The binder covered a mostly helical surface of a DUF1018 domain-containing protein from Fusobacterium, where aromatic and aliphatic side chains lay among glutamates and lysines. The binder was a nanobody of 122 residues, and all three of its CDR loops reached this surface.

Target sequence: MEKIKNGQIKYIHILKNKLNLKDEDYRNLLESKFNKKTSKDLSSKQAEILIKILERLIDNYATEKQKNKLNSLYRKVYKEKDKKEFIEEYLGKGKTENNMNIQECSKLIYILEEIVEWQEKKFGGNNE

Starting nanobody: EVQLVESGGGLVQPGRSLTLSCAASGFSVRFYGLGWYRQAPGKQRELVAAIVGDGTEYADSVKGRFTISRDNAKNSIYLQMNSLRPEDTALYYCALFRPGKADFIAENVKYWGQGTQVTVSS

Predicted complex (target, then binder):
Amino acid sequence: MEKIKNGQIKYIHILKNKLNLKDEDYRNLLESKFNKKTSKDLSSKQAEILIKILERLIDNYATEKQKNKLNSLYRKVYKEKDKKEFIEEYLGKGKTENNMNIQECSKLIYILEEIVEWQEKKFGGNNE
Amino acid sequence: EVQLVESGGGLVQPGRSLTLSCAASGFSVRFYGLGWYRQAPGKQRELVAAIVGDGTEYADSVKGRFTISRDNAKNSIYLQMNSLRPEDTALYYCALFRPGKADFIAENVKYWGQGTQVTVSS
């Protein structure tokens, strides 16, 4: 089997940085999927598979449109700008705007939309 | 494990004030809907006050007399009850609402506290 190529190593590093994966999670992926301790020990074919796995994970990340909507809703409900604690409370430690997936971001959007709807009915409706 | 522990109830004369406290554990009060309910003997449990984000809601019968507040550092909510009346006599419950359920009806309460008794009598 052909050894991993330098171009593959470089590209895997770029994908890993985009995903902001914890070192433990990355090592667990390598061990569970390939029985390897480091990506440098992969064959070229195994590296192709890893690249596809990482690309699929990036495709599952929250979209820029979702993140913009999340930020807009968050500011309507909470005065502070930094939503780090909000995200970690609902999604767990280590979750961020940049590593949450589409479903996780949709959950946060839904929670905030319900609060905003309540605020708008209370203040936007002419109920006196 | 989520827990809600009320305190501050008691027997007071009409016109007096009480402060109820609800200490929460297992979650941060900052990012959830919480509220106070009360139940008088023979009556249905009713919302008294709720808080979520920077917004609050009050039952009409307590507006201007009761104030709900939140202390994120102590992970607690409070109910300041002023100008107490005999009809305020009830068992008062702290409630945590399900995330994504912003209508503050009893069906959307995920956890109830044990309650603290408030009795307003001469």

All structures and binding effects described here came from prediction, not measurement. Numbering is sequential along each chain and follows no antibody scheme.

## Variant 1: G53M

Placed in the starting design, G53M seemed unfavorable to predicted binding. Glycine in CDR2 had only grazed target V77 and Y78, whereas methionine lay against both and reached I115 and Q119. New contacts appeared elsewhere too, but binder D54 left target K79, and binder E57 lost its hydrogen bond to target W118. The added bulk may have displaced the rest of the loop.

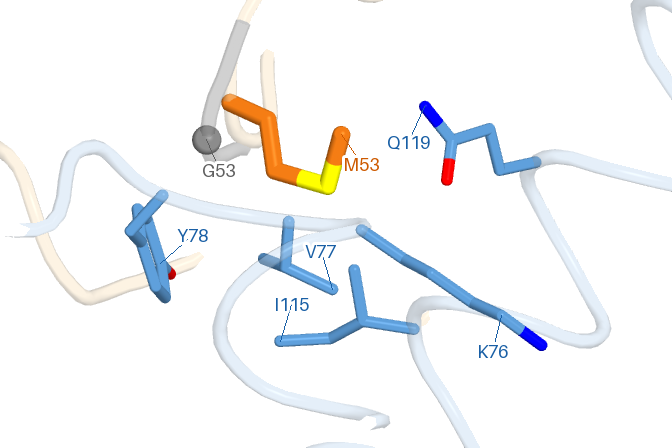
G53M is shown with the old side chain in gray, the new one in orange, and target residues including V77, Y78, I115 and Q119 in blue. The close-ups each come from a single predicted structure, whose polar contacts are dashed; the discussion ignores those that don't recur across predictions.

## Variant 2: R30K

Binding was computed for R30K, which helped and became the running best. Lysine in CDR1 kept both salt bridges that arginine had made, to target E80 and E85, while binder D54 lost contact with target K79. Either positive side chain complemented this acidic patch, and the contacts did not explain the gain.

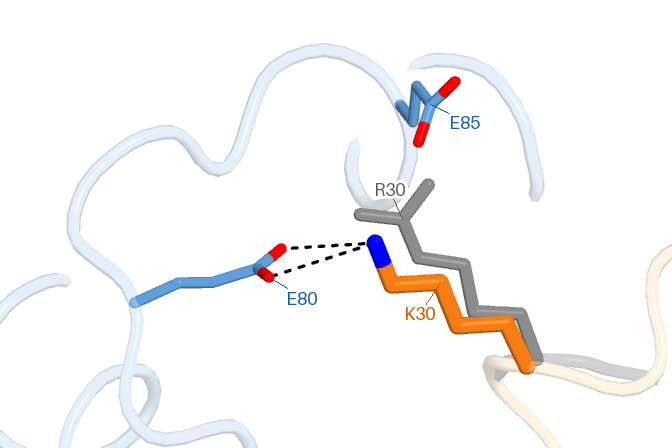
R30K is shown with target E80 and E85.

## Variant 3: F31S

When F31S was applied, predicted binding fell sharply. The CDR1 phenylalanine had nestled among target Y78, E85, F86 and E89, with backbone hydrogen bonds to Y78 and Y90. With serine, the binder could not be placed reliably. A small hydroxyl group probably could not replace the ring's broad nonpolar surface.

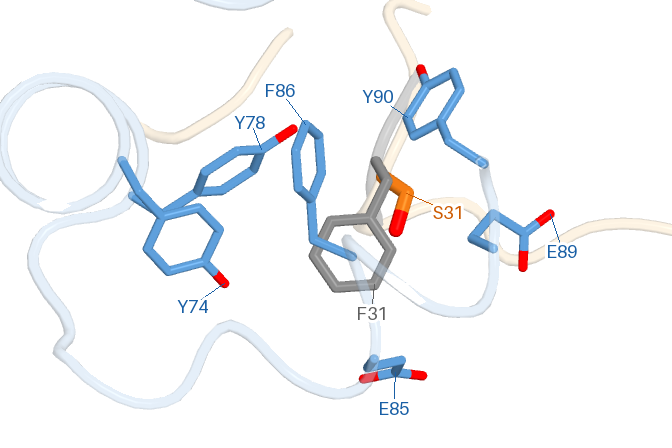
F31S is shown with target Y78, E85, F86, E89 and Y90.

## Variant 4: F31N

The binder carrying F31N was predicted to underperform the running best by a wide margin. Asparagine is larger than serine but still polar, and again no dependable model of the complex emerged. This suggested that the site beside target Y78 and F86 needed hydrophobic bulk.

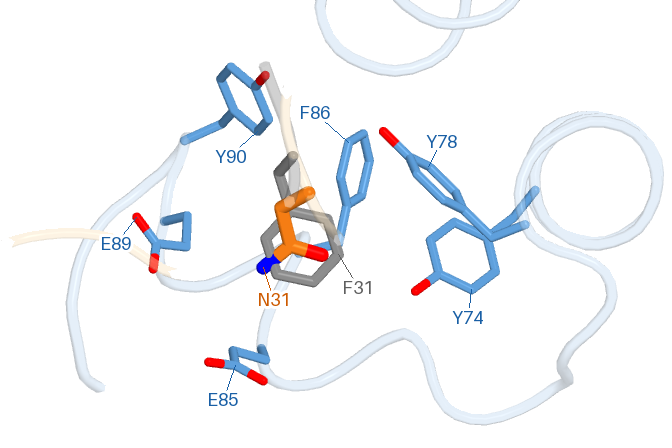
F31N is shown among target Y78, E85, F86, E89 and Y90.

## Variant 5: Y32L

As a variant of the running best, Y32L was a far weaker predicted binder. This CDR1 tyrosine had rested against target E89 and Y90 and hydrogen-bonded to E89. Leucine, with neither ring nor hydroxyl, left the binder's placement uncertain. Hydrophobicity alone was apparently insufficient.

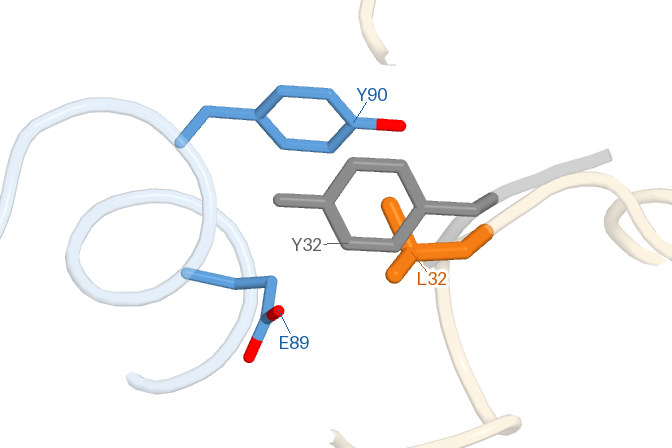
Y32L is shown with target E89 and Y90.

## Variant 6: S28T

In the running best, S28T appeared favorable to computed binding, and it was carried forward with R30K. Serine in CDR1 had made a backbone hydrogen bond to target E89. Threonine kept it and added a side-chain hydrogen bond to the same glutamate, perhaps because its methyl branch oriented the hydroxyl. The gain came despite the loss of binder K30's salt bridge to target E85 and binder F31's backbone hydrogen bond to target Y78.

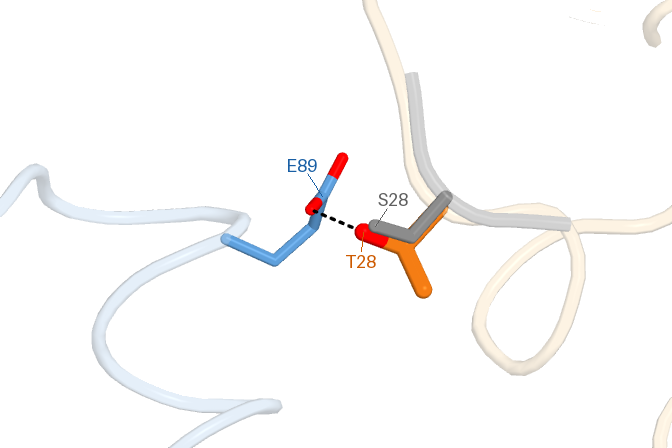
S28T is shown with target E89.

## Variant 7: Y32K

Binding was modelled for Y32K, which hurt it badly. Lysine still lay against target E89 and Y90, and it replaced tyrosine's hydrogen bond to E89 with a salt bridge. A charge pair on a flexible chain was probably poor compensation for a rigid ring, since both charges must shed water to meet.

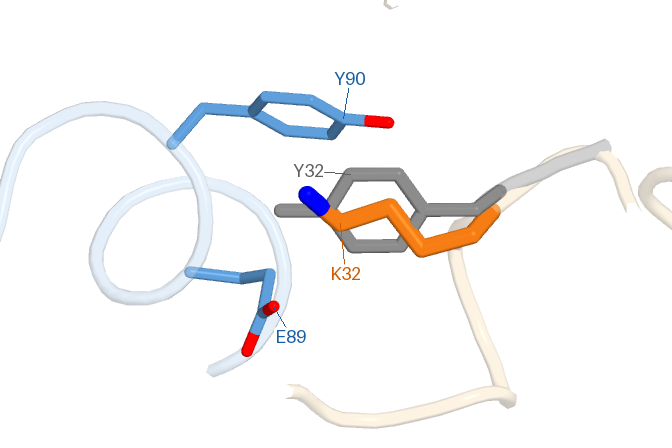
Y32K is shown beside target E89 and Y90.

## Variant 8: G53I

With G53I applied, expected binding dropped steeply. Isoleucine pressed against target V77, Y78 and I115, where glycine had made little contact. Binder K30 exchanged target E80 for D82 and E85, and binder F31 regained its backbone bond to target Y78. Within CDR2, however, V52 lost target I115 and E57 lost its hydrogen bond to target W118. As with methionine, filling this space seemed to disturb neighboring interactions.

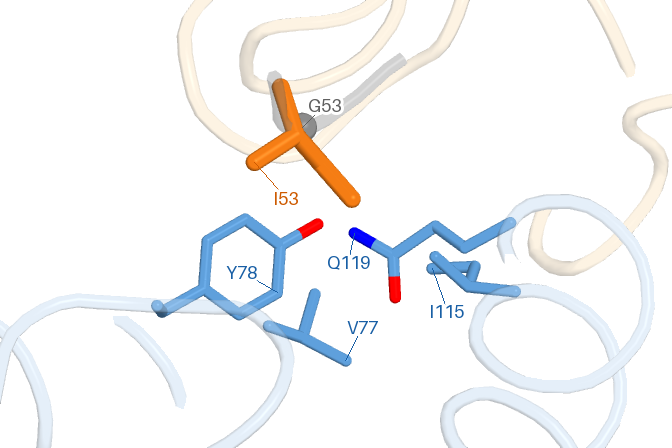
G53I is shown with target V77, Y78, I115 and Q119.

## Variant 9: Y32A

Carrying Y32A, the binder fell far short of the running best in predicted binding. Alanine made no lasting contact with the target. Its methyl group was presumably too short to reach target E89 and Y90, where tyrosine had rested.

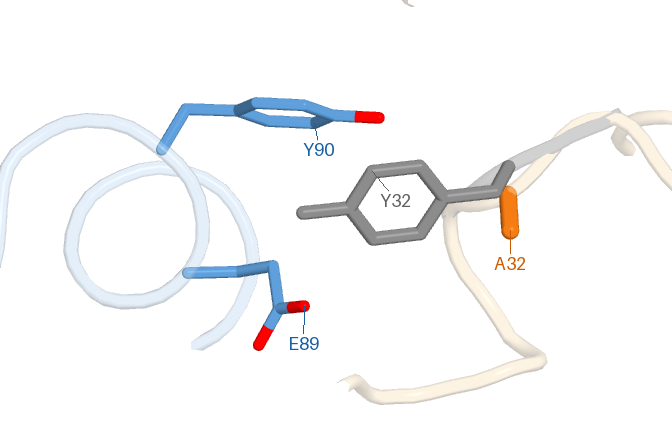
Y32A is shown with target E89 and Y90.

## Variant 10: Y32S

The Y32S variant was a much weaker binder in the predictions. Serine had a hydroxyl, like tyrosine, yet it held no stable contact with the target. The ring probably served both as a packing surface and as a spacer that delivered the hydroxyl to target E89.

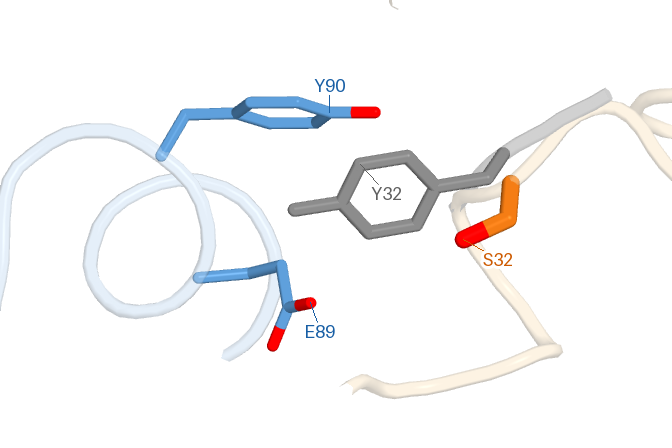
Y32S is shown alongside target E89 and Y90.

## Variant 11: F31W

F31W, placed in the running best, seemed unfavorable to modelled binding. Tryptophan touched the same target residues as phenylalanine (Y74, Y78, E85, F86 and E89), kept the backbone hydrogen bond to Y90 and added one to Y78. These contacts did not account for the decline, though the larger ring may have fitted less comfortably. It cost less than the polar replacements had.

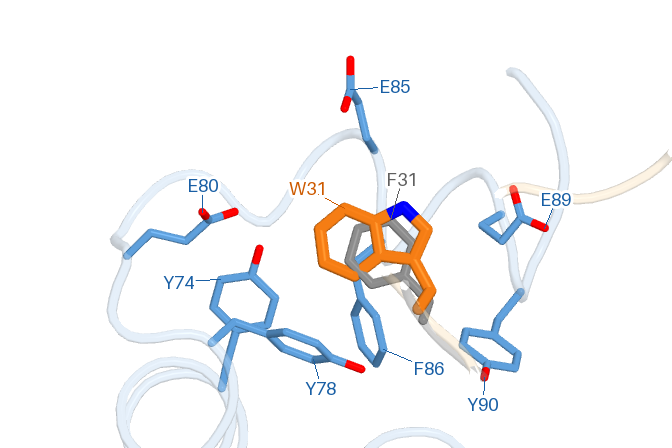
F31W is shown with target Y74, Y78, E85, F86, E89 and Y90.

## Variant 12: T56S

Binding was computed for T56S, which made about no difference, so threonine stayed. In the running best, this CDR2 residue only brushed target W118, K122 and F123, and serine still brushed the first two. The missing methyl group had probably contributed little.

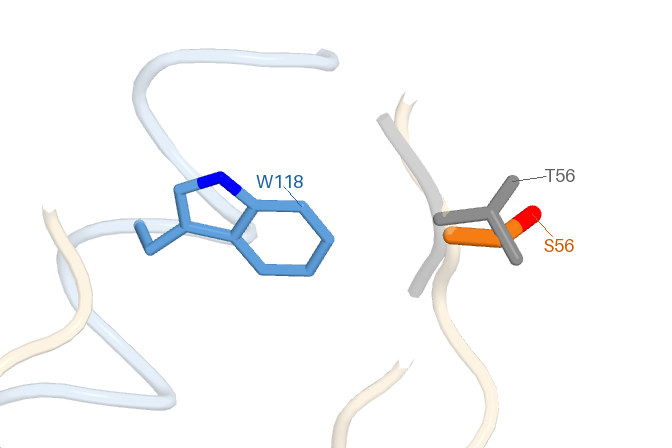
T56S is shown with target W118.

## Variant 13: A102V

When A102V was applied, predicted binding went up, and the mutation joined S28T+R30K in the running best. Alanine in CDR3 had leaned on target W118 alone, while valine also reached E114 and I115. Its two extra methyl groups likely filled space along this helix, outweighing the lost hydrogen bond between binder E57 and target W118.

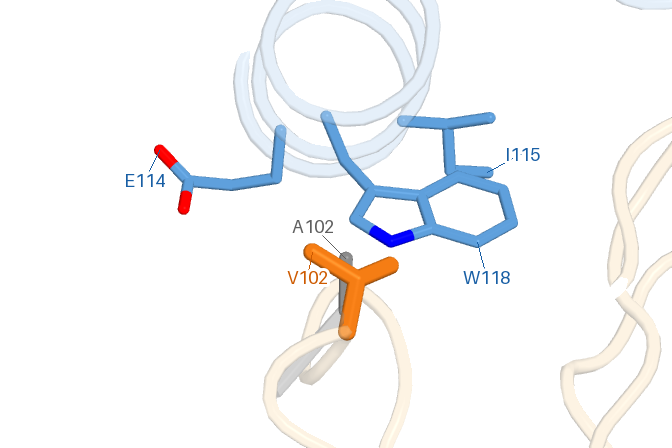
A102V is shown with target E114, I115 and W118.

## Variant 14: P99W

The binder with P99W greatly underperformed the running best in modelled binding. Proline in CDR3 had sat against target Y90 and I111. Tryptophan kept both and added K107, so lost contacts were not the explanation. Proline's rigidity may have shaped the loop, or the indole may have been too bulky.

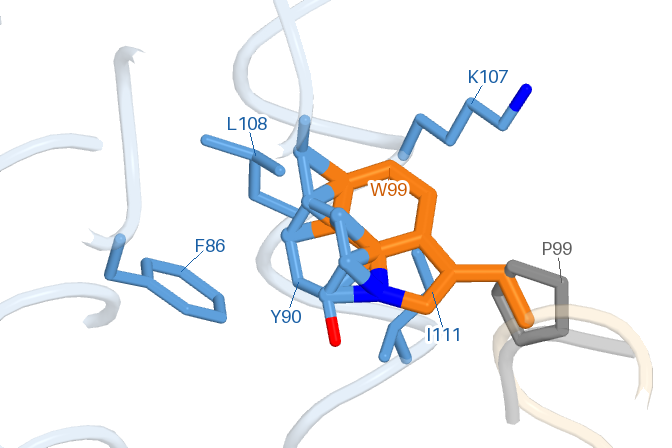
P99W is shown with target Y90, K107 and I111.

## Variant 15: G100N

As a variant of the running best, G100N was predicted to be a weaker binder. This CDR3 glycine had skimmed target I111 and E114. Asparagine settled against target Y110 instead, and binder F31 picked up target Y74. The added contacts left the decline unexplained, although the loop may have needed a backbone shape that glycine adopts more easily.

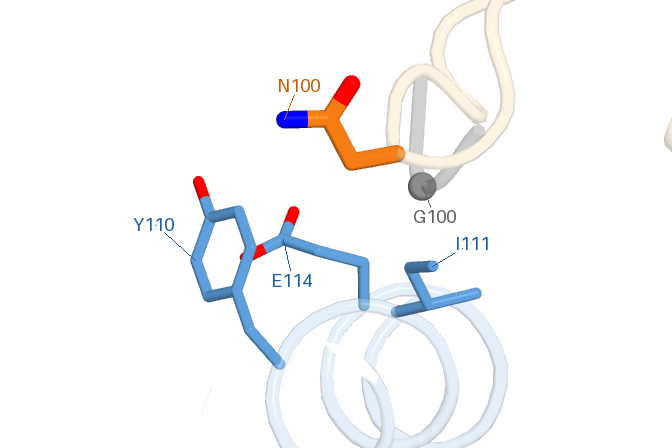
G100N is shown with target Y110, I111 and E114.

## Variant 16: F31V

In the running best, F31V appeared strongly unfavorable to predicted binding. Valine touched target Y78, F86, E89 and Y90 and made backbone hydrogen bonds to Y78 and Y90, but it no longer reached E85. Binder T28 took up contact with that glutamate, while binder V102 lost target E114. A short, branched side chain probably filled the site less fully than a flat ring.

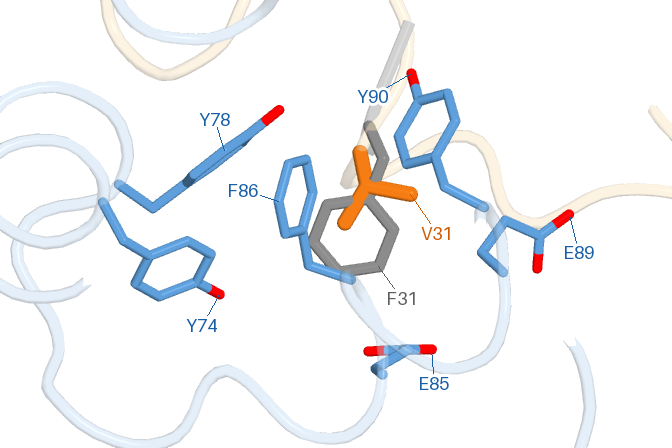
F31V is shown with target Y78, E85, F86, E89 and Y90.

## The resulting design

The best design overall was S28T+R30K+A102V. It was predicted to bind far better than the starting nanobody, and its interface was modelled with confidence.

Final nanobody: EVQLVESGGGLVQPGRSLTLSCAASGFTVKFYGLGWYRQAPGKQRELVAAIVGDGTEYADSVKGRFTISRDNAKNSIYLQMNSLRPEDTALYYCALFRPGKVDFIAENVKYWGQGTQVTVSS

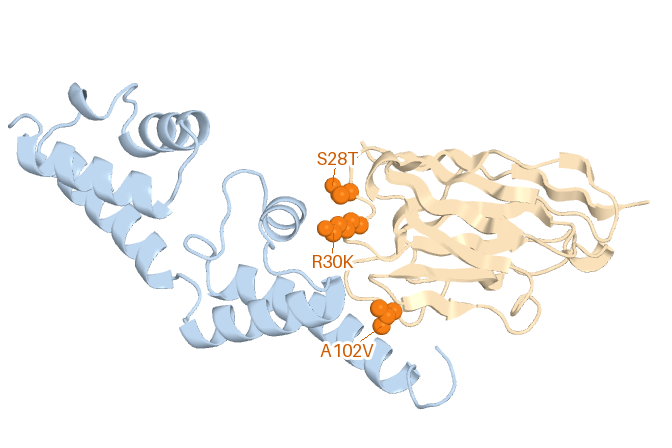
The whole final complex is shown with the target in pale blue, the binder in pale orange, and the side chains of S28T+R30K+A102V as orange spheres.

The predictions favored an interface anchored by two aromatic residues in CDR1. Binder position 31 did best as phenylalanine, set among target Y78, E85, F86 and E89, and position 32 as tyrosine, against target E89 and Y90. Beside them, threonine was preferred at binder position 28, hydrogen-bonding to target E89, and lysine at 30, pairing with target E80.

Along the target helix bearing I111, I115 and W118, the predictions favored compact nonpolar side chains in CDR3: proline at 99 and valine at 102. Binder V52 and F104 also covered this helix, and binder D54 and E57 formed salt bridges with target K79 and K122, respectively, but none of those four positions was varied. Binder position 56 accepted threonine or serine.

The changes the predictions advised against were nonaromatic residues at binder positions 31 and 32, tryptophan at 31 or 99, bulky hydrophobic residues in place of G53, and asparagine in place of G100. Several of these added contacts and still lowered predicted binding, which suggested that fit mattered more on this surface than the number of neighbors touched.